# Tuning a minibinder for an HTH cro/C1-type domain-containing protein

The target is an HTH cro/C1-type domain-containing protein.

Target sequence: MKKNYIETKNVQDICKMLHLPTKEASRISVKVGIAVAIRNKIEKQHLTQIEASKKAGIGRTVITAIVNGNLASISTDRLLDVAEGLGLRVRLEVA

Starting binder: MKYEEKLKKYLKEKLSEEDFREANHLVDAILSLVAKYAGEHKVDKAAKILLEMYKEIIAEANQ

Here is the predicted structure of the unmutated complex.
Amino acid sequence: MKKNYIETKNVQDICKMLHLPTKEASRISVKVGIAVAIRNKIEKQHLTQIEASKKAGIGRTVITAIVNGNLASISTDRLLDVAEGLGLRVRLEVA
Amino acid sequence: MKYEEKLKKYLKEKLSEEDFREANHLVDAILSLVAKYAGEHKVDKAAKILLEMYKEIIAEANQ
Repeated sequence: MKKNYIETKNVQDICKMLHLPTKEASRISVKVGIAVAIRNKIEKQHLTQIEASKKAGIGRTVITAIVNGNLASISTDRLLDVAEGLGLRVRLEVA
Repeated sequence: MKYEEKLKKYLKEKLSEEDFREANHLVDAILSLVAKYAGEHKVDKAAKILLEMYKEIIAEANQ
């Protein structure tokens, strides 16, 4: 986002400074990126959490957790399910 | 006091309400996943790093 002061690349820098293995750092960066995109989509479309839940076909508790940045119990598959249900197109690149 | 609280206080004081909500979400997302993958004992250090990053960015904007 144009107004973000911290970007997803900075997440990898944080993980490096914490000495996390590359696998965990990548997982954190991916999950944060998808969660931010979901929050932004919900905001852009002016959806309530209930409306987002209905549109995504995903339980409201999961939507609330994502919107609040409470990602510890949310799998990457679940994040992708929510993103797809909201009409986001997620493309992953592997280097 | 923990750096997460210091970070949130700093951001609330320095950012507009809308920018704070956005930053707050990002901070919470990062810290929850640090807790999961690195352990709770690393969360405060992550919050300190985030605070330092935000201070640098915001200090440059105030020049």

All structures and binding outcomes here are computed predictions, not measurements.

## Trial 1: R21K, H25F, L26H, I57E

In the starting design, our current lead, binder R21 sits near the target's like-charged R39. Binder H25 touches target V36, R39 and I66 through N68, while L26 and I57 meet target I6 and Y5. Is my colleague right to expect weaker binding from these substitutions?

Prediction: No, binding is comparable, and the lead stays. F25 adds target A35 and G69, and H26 hydrogen-bonds to the target's I6 backbone, but E57 loses its contact. Gains and losses may cancel.

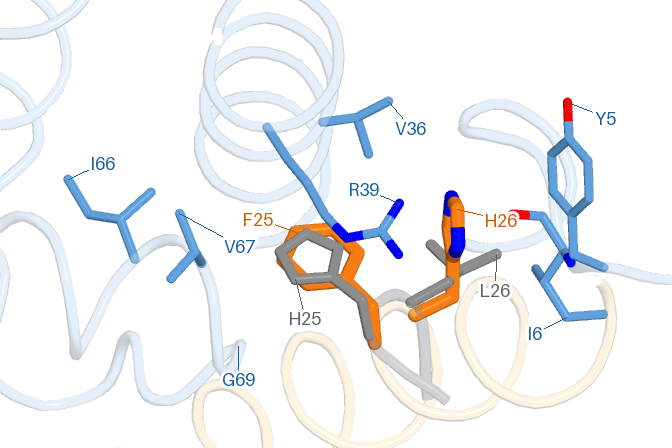
H25F and L26H near target I6, V36 and R39, with old side chains gray, new ones orange and target residues blue. In every panel, a dashed line is a polar contact in that particular model; the text follows the consensus of the predictions, so the two can differ.

## Trial 2: E18K, L33V, M53E

Binder E18 forms a salt bridge with target K3, L33 nestles against target I28, K31 and L71, and M53 against target I6 and I14. True or false: this variant is predicted to bind less tightly than the current lead.

Prediction: True. V33 keeps the same partners, but the salt bridge disappears and E53 leaves both isoleucines. A charge probably suits that nonpolar patch poorly.

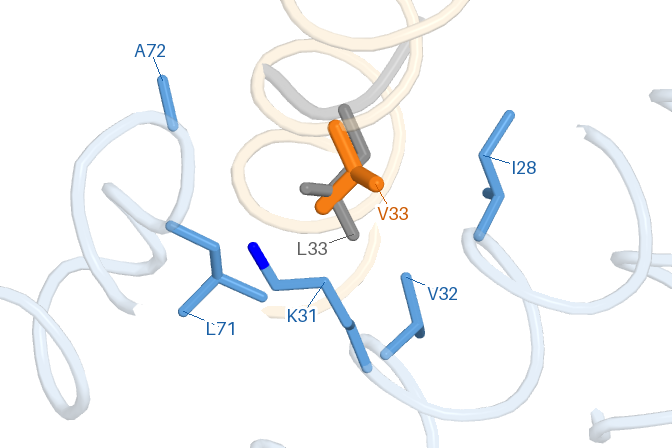
L33V beside target I28, K31 and L71.

## Trial 3: E22K, H25D, L26T, D28N

Binder E22 only grazes the target, H25 lies against target V36 and R39, and L26 and D28 touch target I6 and G69. Claim: predicted binding beats the current lead's. Agree or disagree?

Prediction: Disagree; it is far worse. D25 pairs with target R39, but the binder shifts and its A29 loses a backbone hydrogen bond to target G69. The smaller polar residues may anchor the helix less well here.

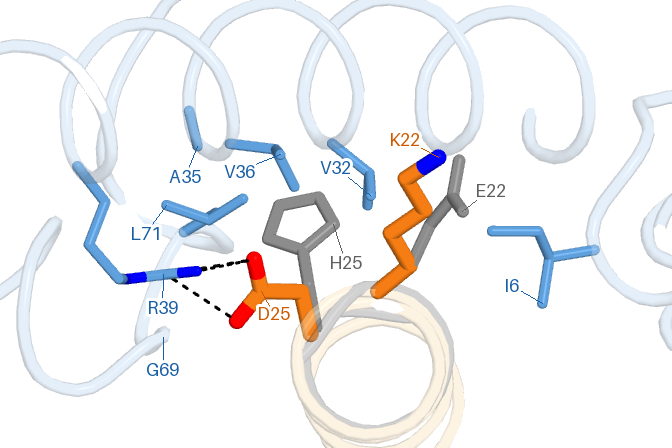
H25D and E22K near target I6, V36 and R39, with the old binder overlaid on the new pose.

## Trial 4: D19Y, S32M, K36L, Y37V

Binder D19 touches target Y5, and Y37 covers target E24, R27 and I28. Binder S32 hydrogen-bonds to the target backbone at G69 and L71, as K36 does at A72. Is predicted binding better, worse or the same as the current lead's?

Prediction: Far worse, with no reliable bound arrangement. Methionine and leucine cannot replace those side-chain hydrogen bonds, which may contribute.

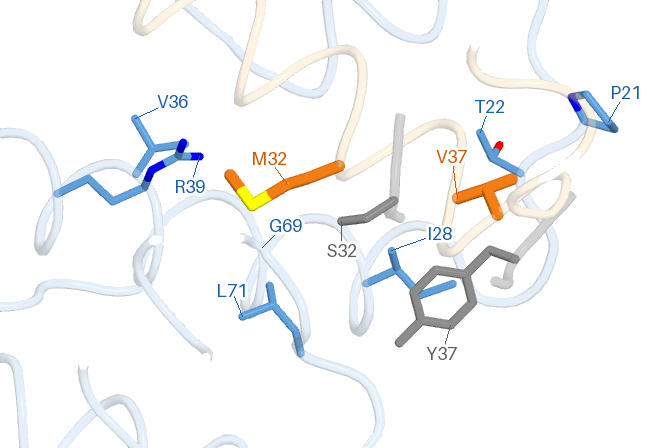
S32M and Y37V with target I28, G69 and L71.

## Trial 5: D19N, I30N, L33F

Binder D19 meets target Y5, I30 rests on target V11 and V32, and L33 on target I28, K31 and L71. My colleague expects poorer binding than the current lead's. Do you?

Prediction: Your colleague is right, by a wide margin, and the binder's placement becomes uncertain. Asparagine may be too polar for the valines, or phenylalanine too bulky for leucine's place.

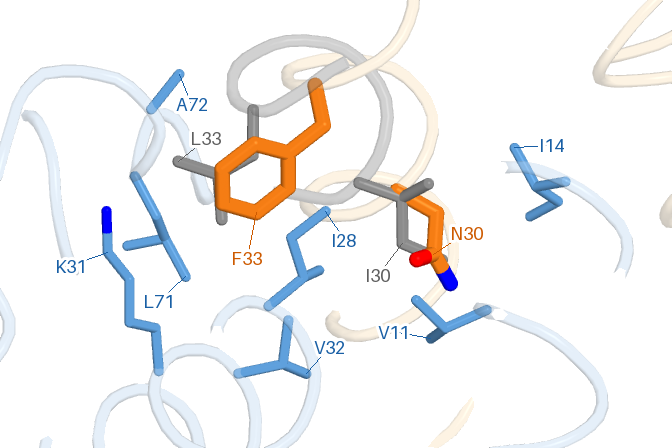
L33F and I30N with target V11, I28, V32 and L71.

## Trial 6: L15E, D28L, A29G

Binder L15 and D28 touch target Y5 and G69. Binder A29 meets target L71 and shares a backbone hydrogen bond with G69. True or false: modelled binding falls below the current lead's.

Prediction: True, it is weaker. G29 keeps the hydrogen bond but loses target L71, E15 disengages, and L28 makes only glancing contact. Glycine may also loosen the helix.

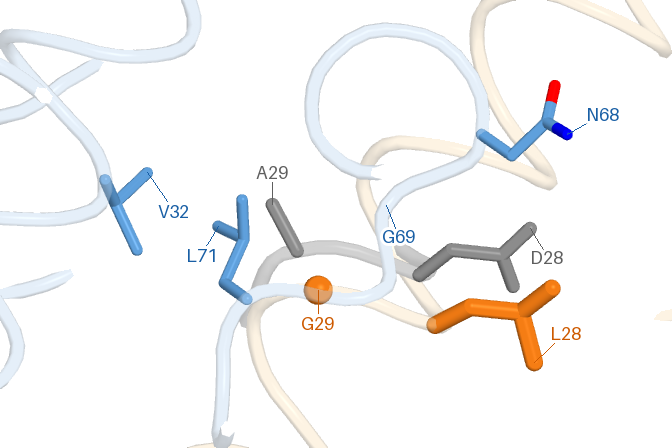
A29G and D28L near target N68, G69 and L71.

## Trial 7: D19N, A46N, I49V, M53V

Binder D19 touches target Y5, while A46, I49 and M53, on the binder's third helix, together cover target I6, I14, M17 and L18. Would you agree that predicted binding improves on the current lead?

Prediction: Disagree; it is much worse, and no dependable pose emerges. Shortening two nonpolar side chains and adding a polar one plausibly weakens this helix's grip.

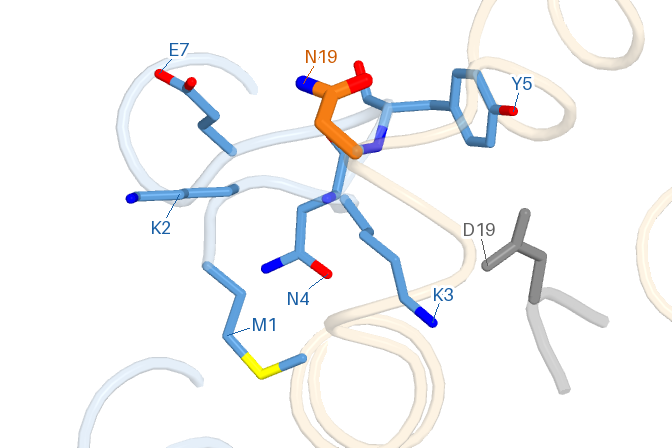
D19N near target K3 and Y5, with the variant overlaid on the earlier pose.

## Trial 8: S32W, Y37K, M53N

Binder S32 bonds to the target backbone, Y37 lies across target E24, R27 and I28, and M53 meets target I6 and I14. Against the current lead, do you expect better, worse or equal binding?

Prediction: Far worse. The binder moves, with W32 against target N70, N53 against target M17, and K37 scarcely engaged. Losing serine's bonds and tyrosine's broad surface may dislodge it.

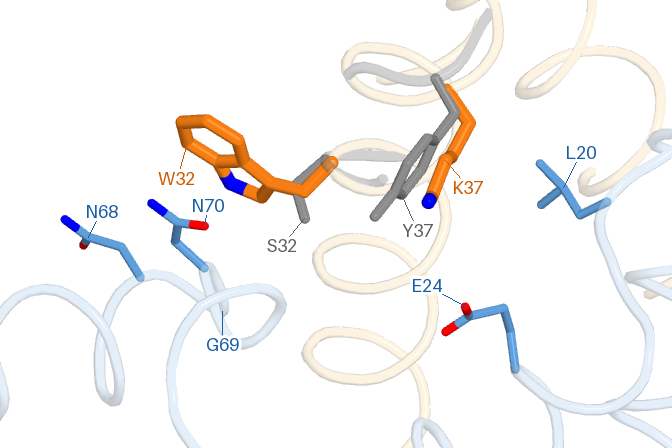
Y37K and S32W near target E24 and N70, with the old binder overlaid on the new pose.

## Trial 9: Y3E, H25D, L26T, A29I

Binder Y3 has no lasting contact. H25 touches target V36 and R39, L26 target I6, and A29 target G69 and L71. Is predicted binding poorer than the current lead's, as my colleague thinks?

Prediction: No, it is comparable, so nothing carries forward. Target R39 gains a salt bridge from D25 and a hydrogen bond from T26. Binder I29 loses the backbone bond but contacts target V32, A35, V36 and L71, perhaps offsetting the two substitutions shared with trial 3.

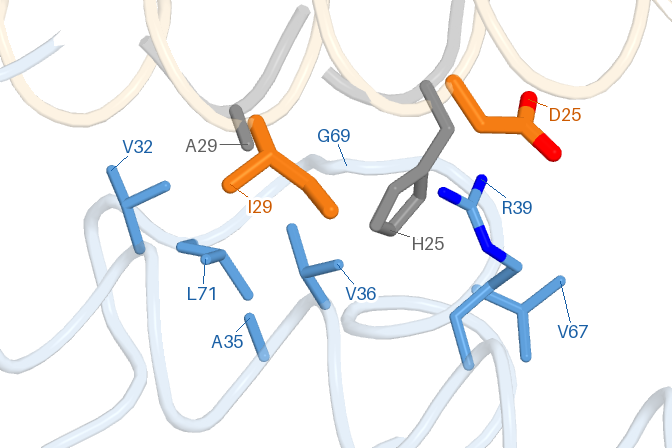
H25D and A29I near target V32, A35 and R39.

## Trial 10: E22K, A38K, K45E, A46F

Binder E22 skims target K3 and R39, A38 touches target L20, and K45 and A46 meet target L18. True or false: this variant should bind less tightly than the current lead in the model.

Prediction: True, far less tightly, with no settled placement. Large side chains may not fit where the alanines sit, and K22 may repel nearby positive charges.

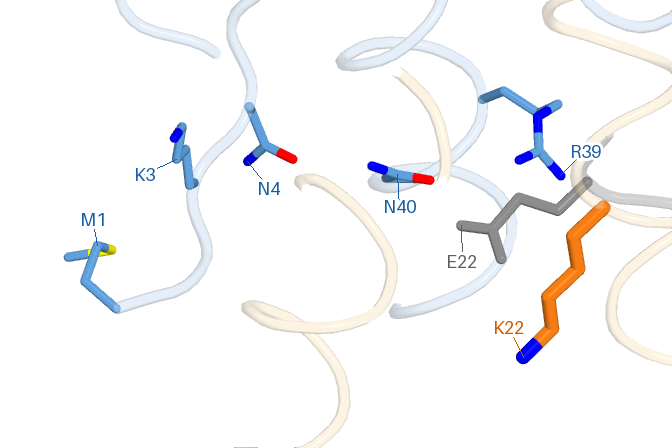
E22K with target K3, R39 and N40.

## Trial 11: H25F, D28Q, S32Y, L33R

Binder H25, D28 and S32 line the target's stretch from I66 to L71, and L33 meets target I28, K31 and L71. Claim: computed binding surpasses the current lead's. Agree or disagree?

Prediction: Disagree; it is far weaker. In a shifted pose, Y32 lacks serine's hydrogen bonds, and R33 pairs with target E24 but approaches the target's positive R27 and K31. Either could outweigh the broad contact of binder F25.

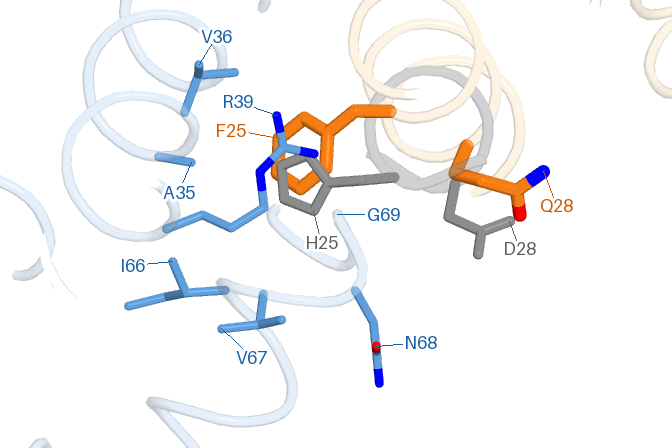
H25F and D28Q near target V36, R39 and G69.

## Trial 12: H25Q, A29V, K45E

Binder H25 spans target V36, R39 and I66 through N68, A29 meets target G69 and L71, and K45 touches target L18. Is modelled binding better than the current lead's, worse or the same?

Prediction: Worse. V29 adds target V32 and E45 retains target L18, but Q25 holds only target R39. Losing the ring is a plausible cause, though trial 9 tolerates that in different company.

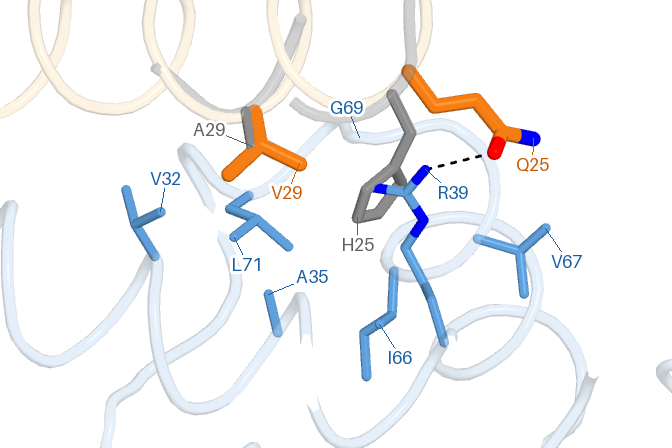
H25Q and A29V near target V32, R39 and G69.

## Trial 13: D19Q, L26Y, Y37R, I49W

Binder D19 and L26 touch target Y5 and I6, Y37 covers target E24, R27 and I28, and I49 meets target M17 and L18. My colleague predicts weaker binding than the current lead's. What is your opinion?

Prediction: Binding is comparable, and the lead stands. R37 keeps tyrosine's partners and forms a salt bridge with target E24, perhaps balancing repulsion from target R27. Y26 moves to target V32, and W49 retains target M17.

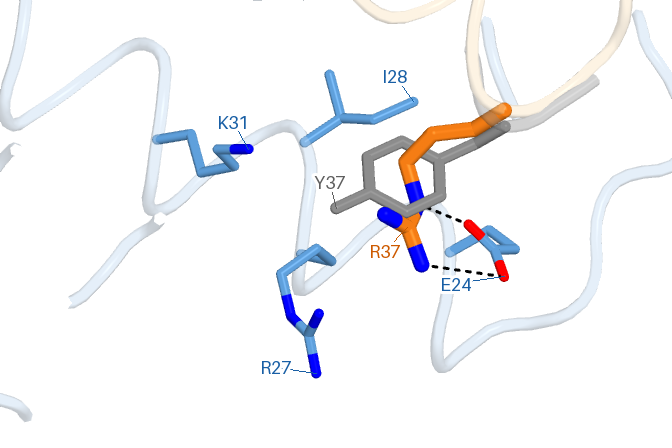
Y37R beside target E24, R27 and I28.

## Trial 14: L15F, E22R, L33E, A46H

Binder L15 and A46 touch target Y5 and L18, E22 brushes target R39, and L33 sits among target I28, K31 and L71. True or false: predicted binding is weaker than the current lead's.

Prediction: True, much weaker, without a trustworthy pose. Burying glutamate against nonpolar residues is probably costly, and histidine may crowd target L18.

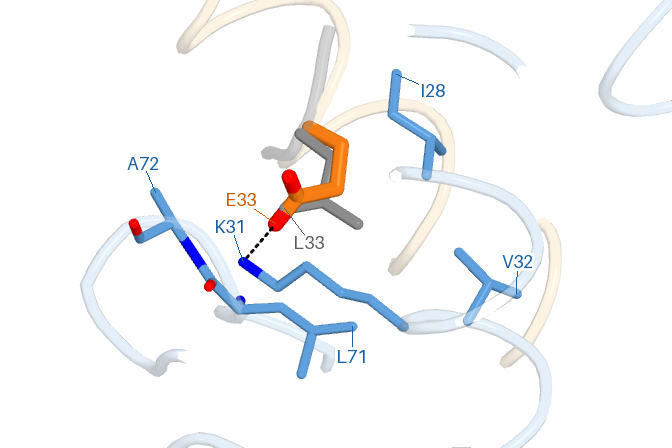
L33E with target I28, K31 and L71.

## Trial 15: L26I, D28N, A29L

Binder L26 touches target I6, D28 target G69, and A29 target G69 and L71. Claim: this variant is predicted to bind better than the current lead. Agree or disagree?

Prediction: Agree, and it becomes the current lead. I26 adds target Y5, N28 hydrogen-bonds to the target's N68 backbone, and L29 reaches target V32 and A35 while keeping its backbone bond. Asparagine's side chain can donate a hydrogen bond where aspartate's cannot, which may help, though no substitution is tested alone.

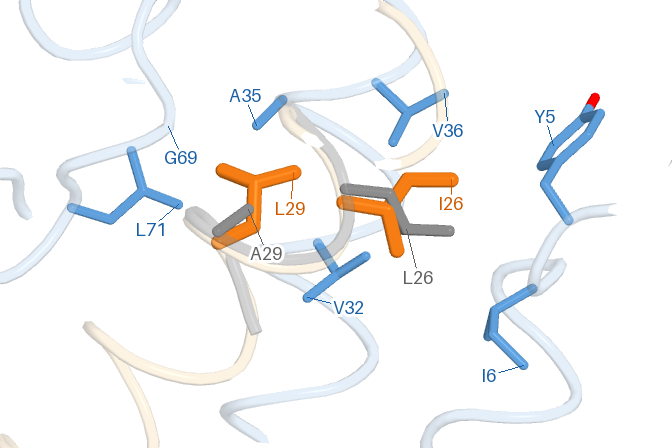
A29L and L26I near target Y5, I6, V32 and A35.

## Trial 16: R21Q, H25F, L29A, I57M

Binder R21 faces target R39, H25 contacts target R39, I66 and V67, L29 covers target V32, A35, G69 and L71, and I57 grazes target Y5 and I6. Is my colleague right to expect poorer binding than the current lead's?

Prediction: No, binding is stronger, and all four substitutions carry forward. F25 spreads over target A35, V36, R39, V67 and G69, M57 settles on target Y5 and I6, and A29 gives up leucine's extra reach. Q21 removes a like charge, and binder E22 now pairs with target R39. Packing and charge may cooperate, since trial 1 includes H25F without a net gain.

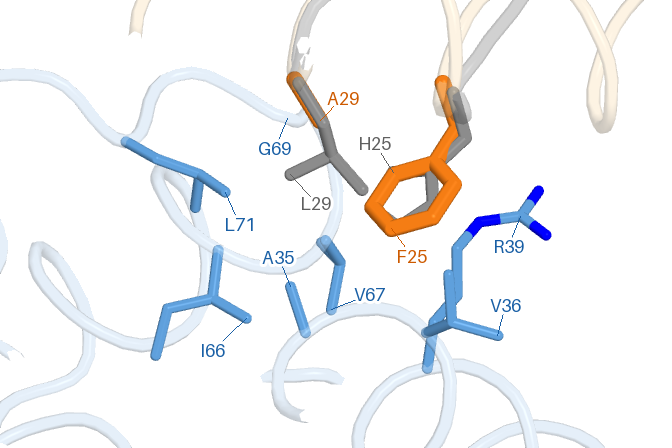
H25F and L29A near target A35, V36, R39 and G69.

## Trial 17: M1S, Y3E, A29L

Binder M1 and Y3 make no persistent contact, while A29 meets target G69 and L71. True or false: computed binding is looser than the current lead's.

Prediction: False; it is roughly equal, and the lead is unchanged. L29 regains target V32 and A35, but F25 loses target A35 and I30 loses target V11. Leucine seems to trade one contact for another.

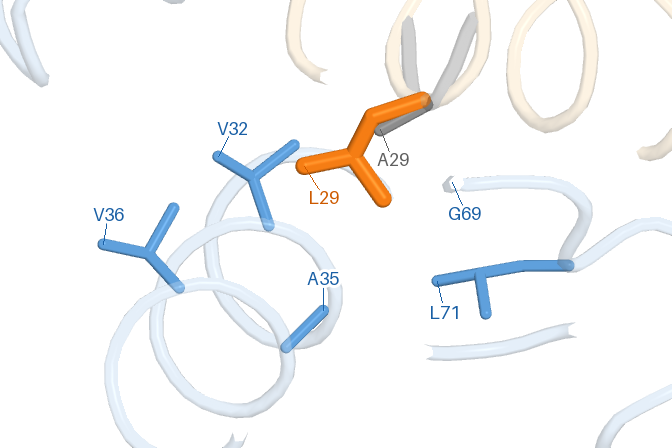
A29L beside target V32, A35 and L71.

## Trial 18: N28L, S32V, K45W, Y54M

Binder N28 and S32 hydrogen-bond to the target backbone at N68, G69 and L71, while binder K45 and Y54 touch target L18 and I6. Is predicted binding better, worse or the same as the current lead's?

Prediction: Far worse. W45 and M54 stay in contact, but L28 and V32 cannot make those bonds, and binder A29 loses its own to target G69. Loss of this network is the likely cause.

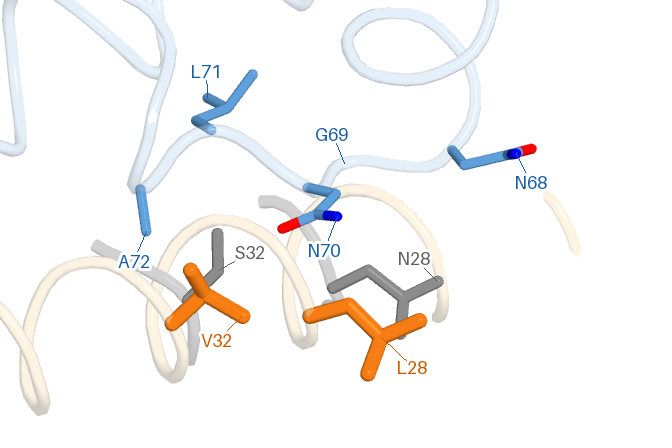
S32V and N28L near target N68, G69 and A72.

## What this target wants from a binder

The best predicted design comes from trial 16 and differs from the start by R21Q, H25F, L26I, D28N and I57M.

Final binder: MKYEEKLKKYLKEKLSEEDFQEANFIVNAILSLVAKYAGEHKVDKAAKILLEMYKEMIAEANQ

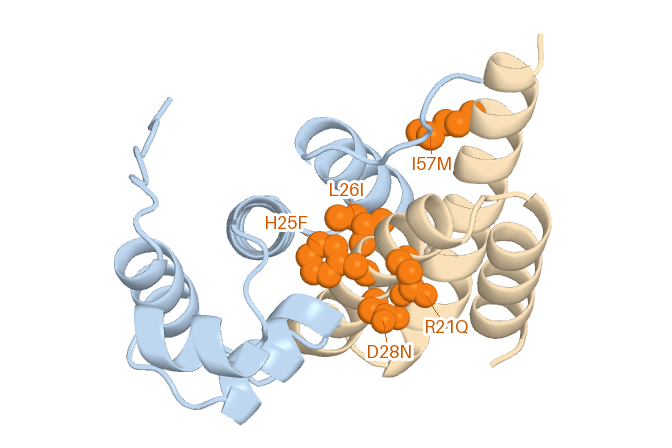
The final complex, with the target pale blue, the binder pale orange and side chains that differ from the start as orange spheres.

Because substitutions come in groups, these preferences are inferences. The predictions favor compact hydrogen-bond donors, binder N28 and S32, against the target backbone from N68 to L71, with alanine or leucine at binder position 29. Around them they favor nonpolar side chains: F25 against target V36 and V67, I26 against target I6, I30 against target V11, and L33 against target I28 and L71. Binder position 37 appears to accept tyrosine or arginine, and neutral Q21 with acidic E22 suits target R39.

On the binder's third helix, the predictions favor a small A46 and nonpolar residues at 49, 53 and 57, facing target Y5, I6, I14, M17 and L18. They argue against replacing binder S32, L33 or M53, enlarging A46, or making I30 polar, since every variant with such a change is predicted to bind less well.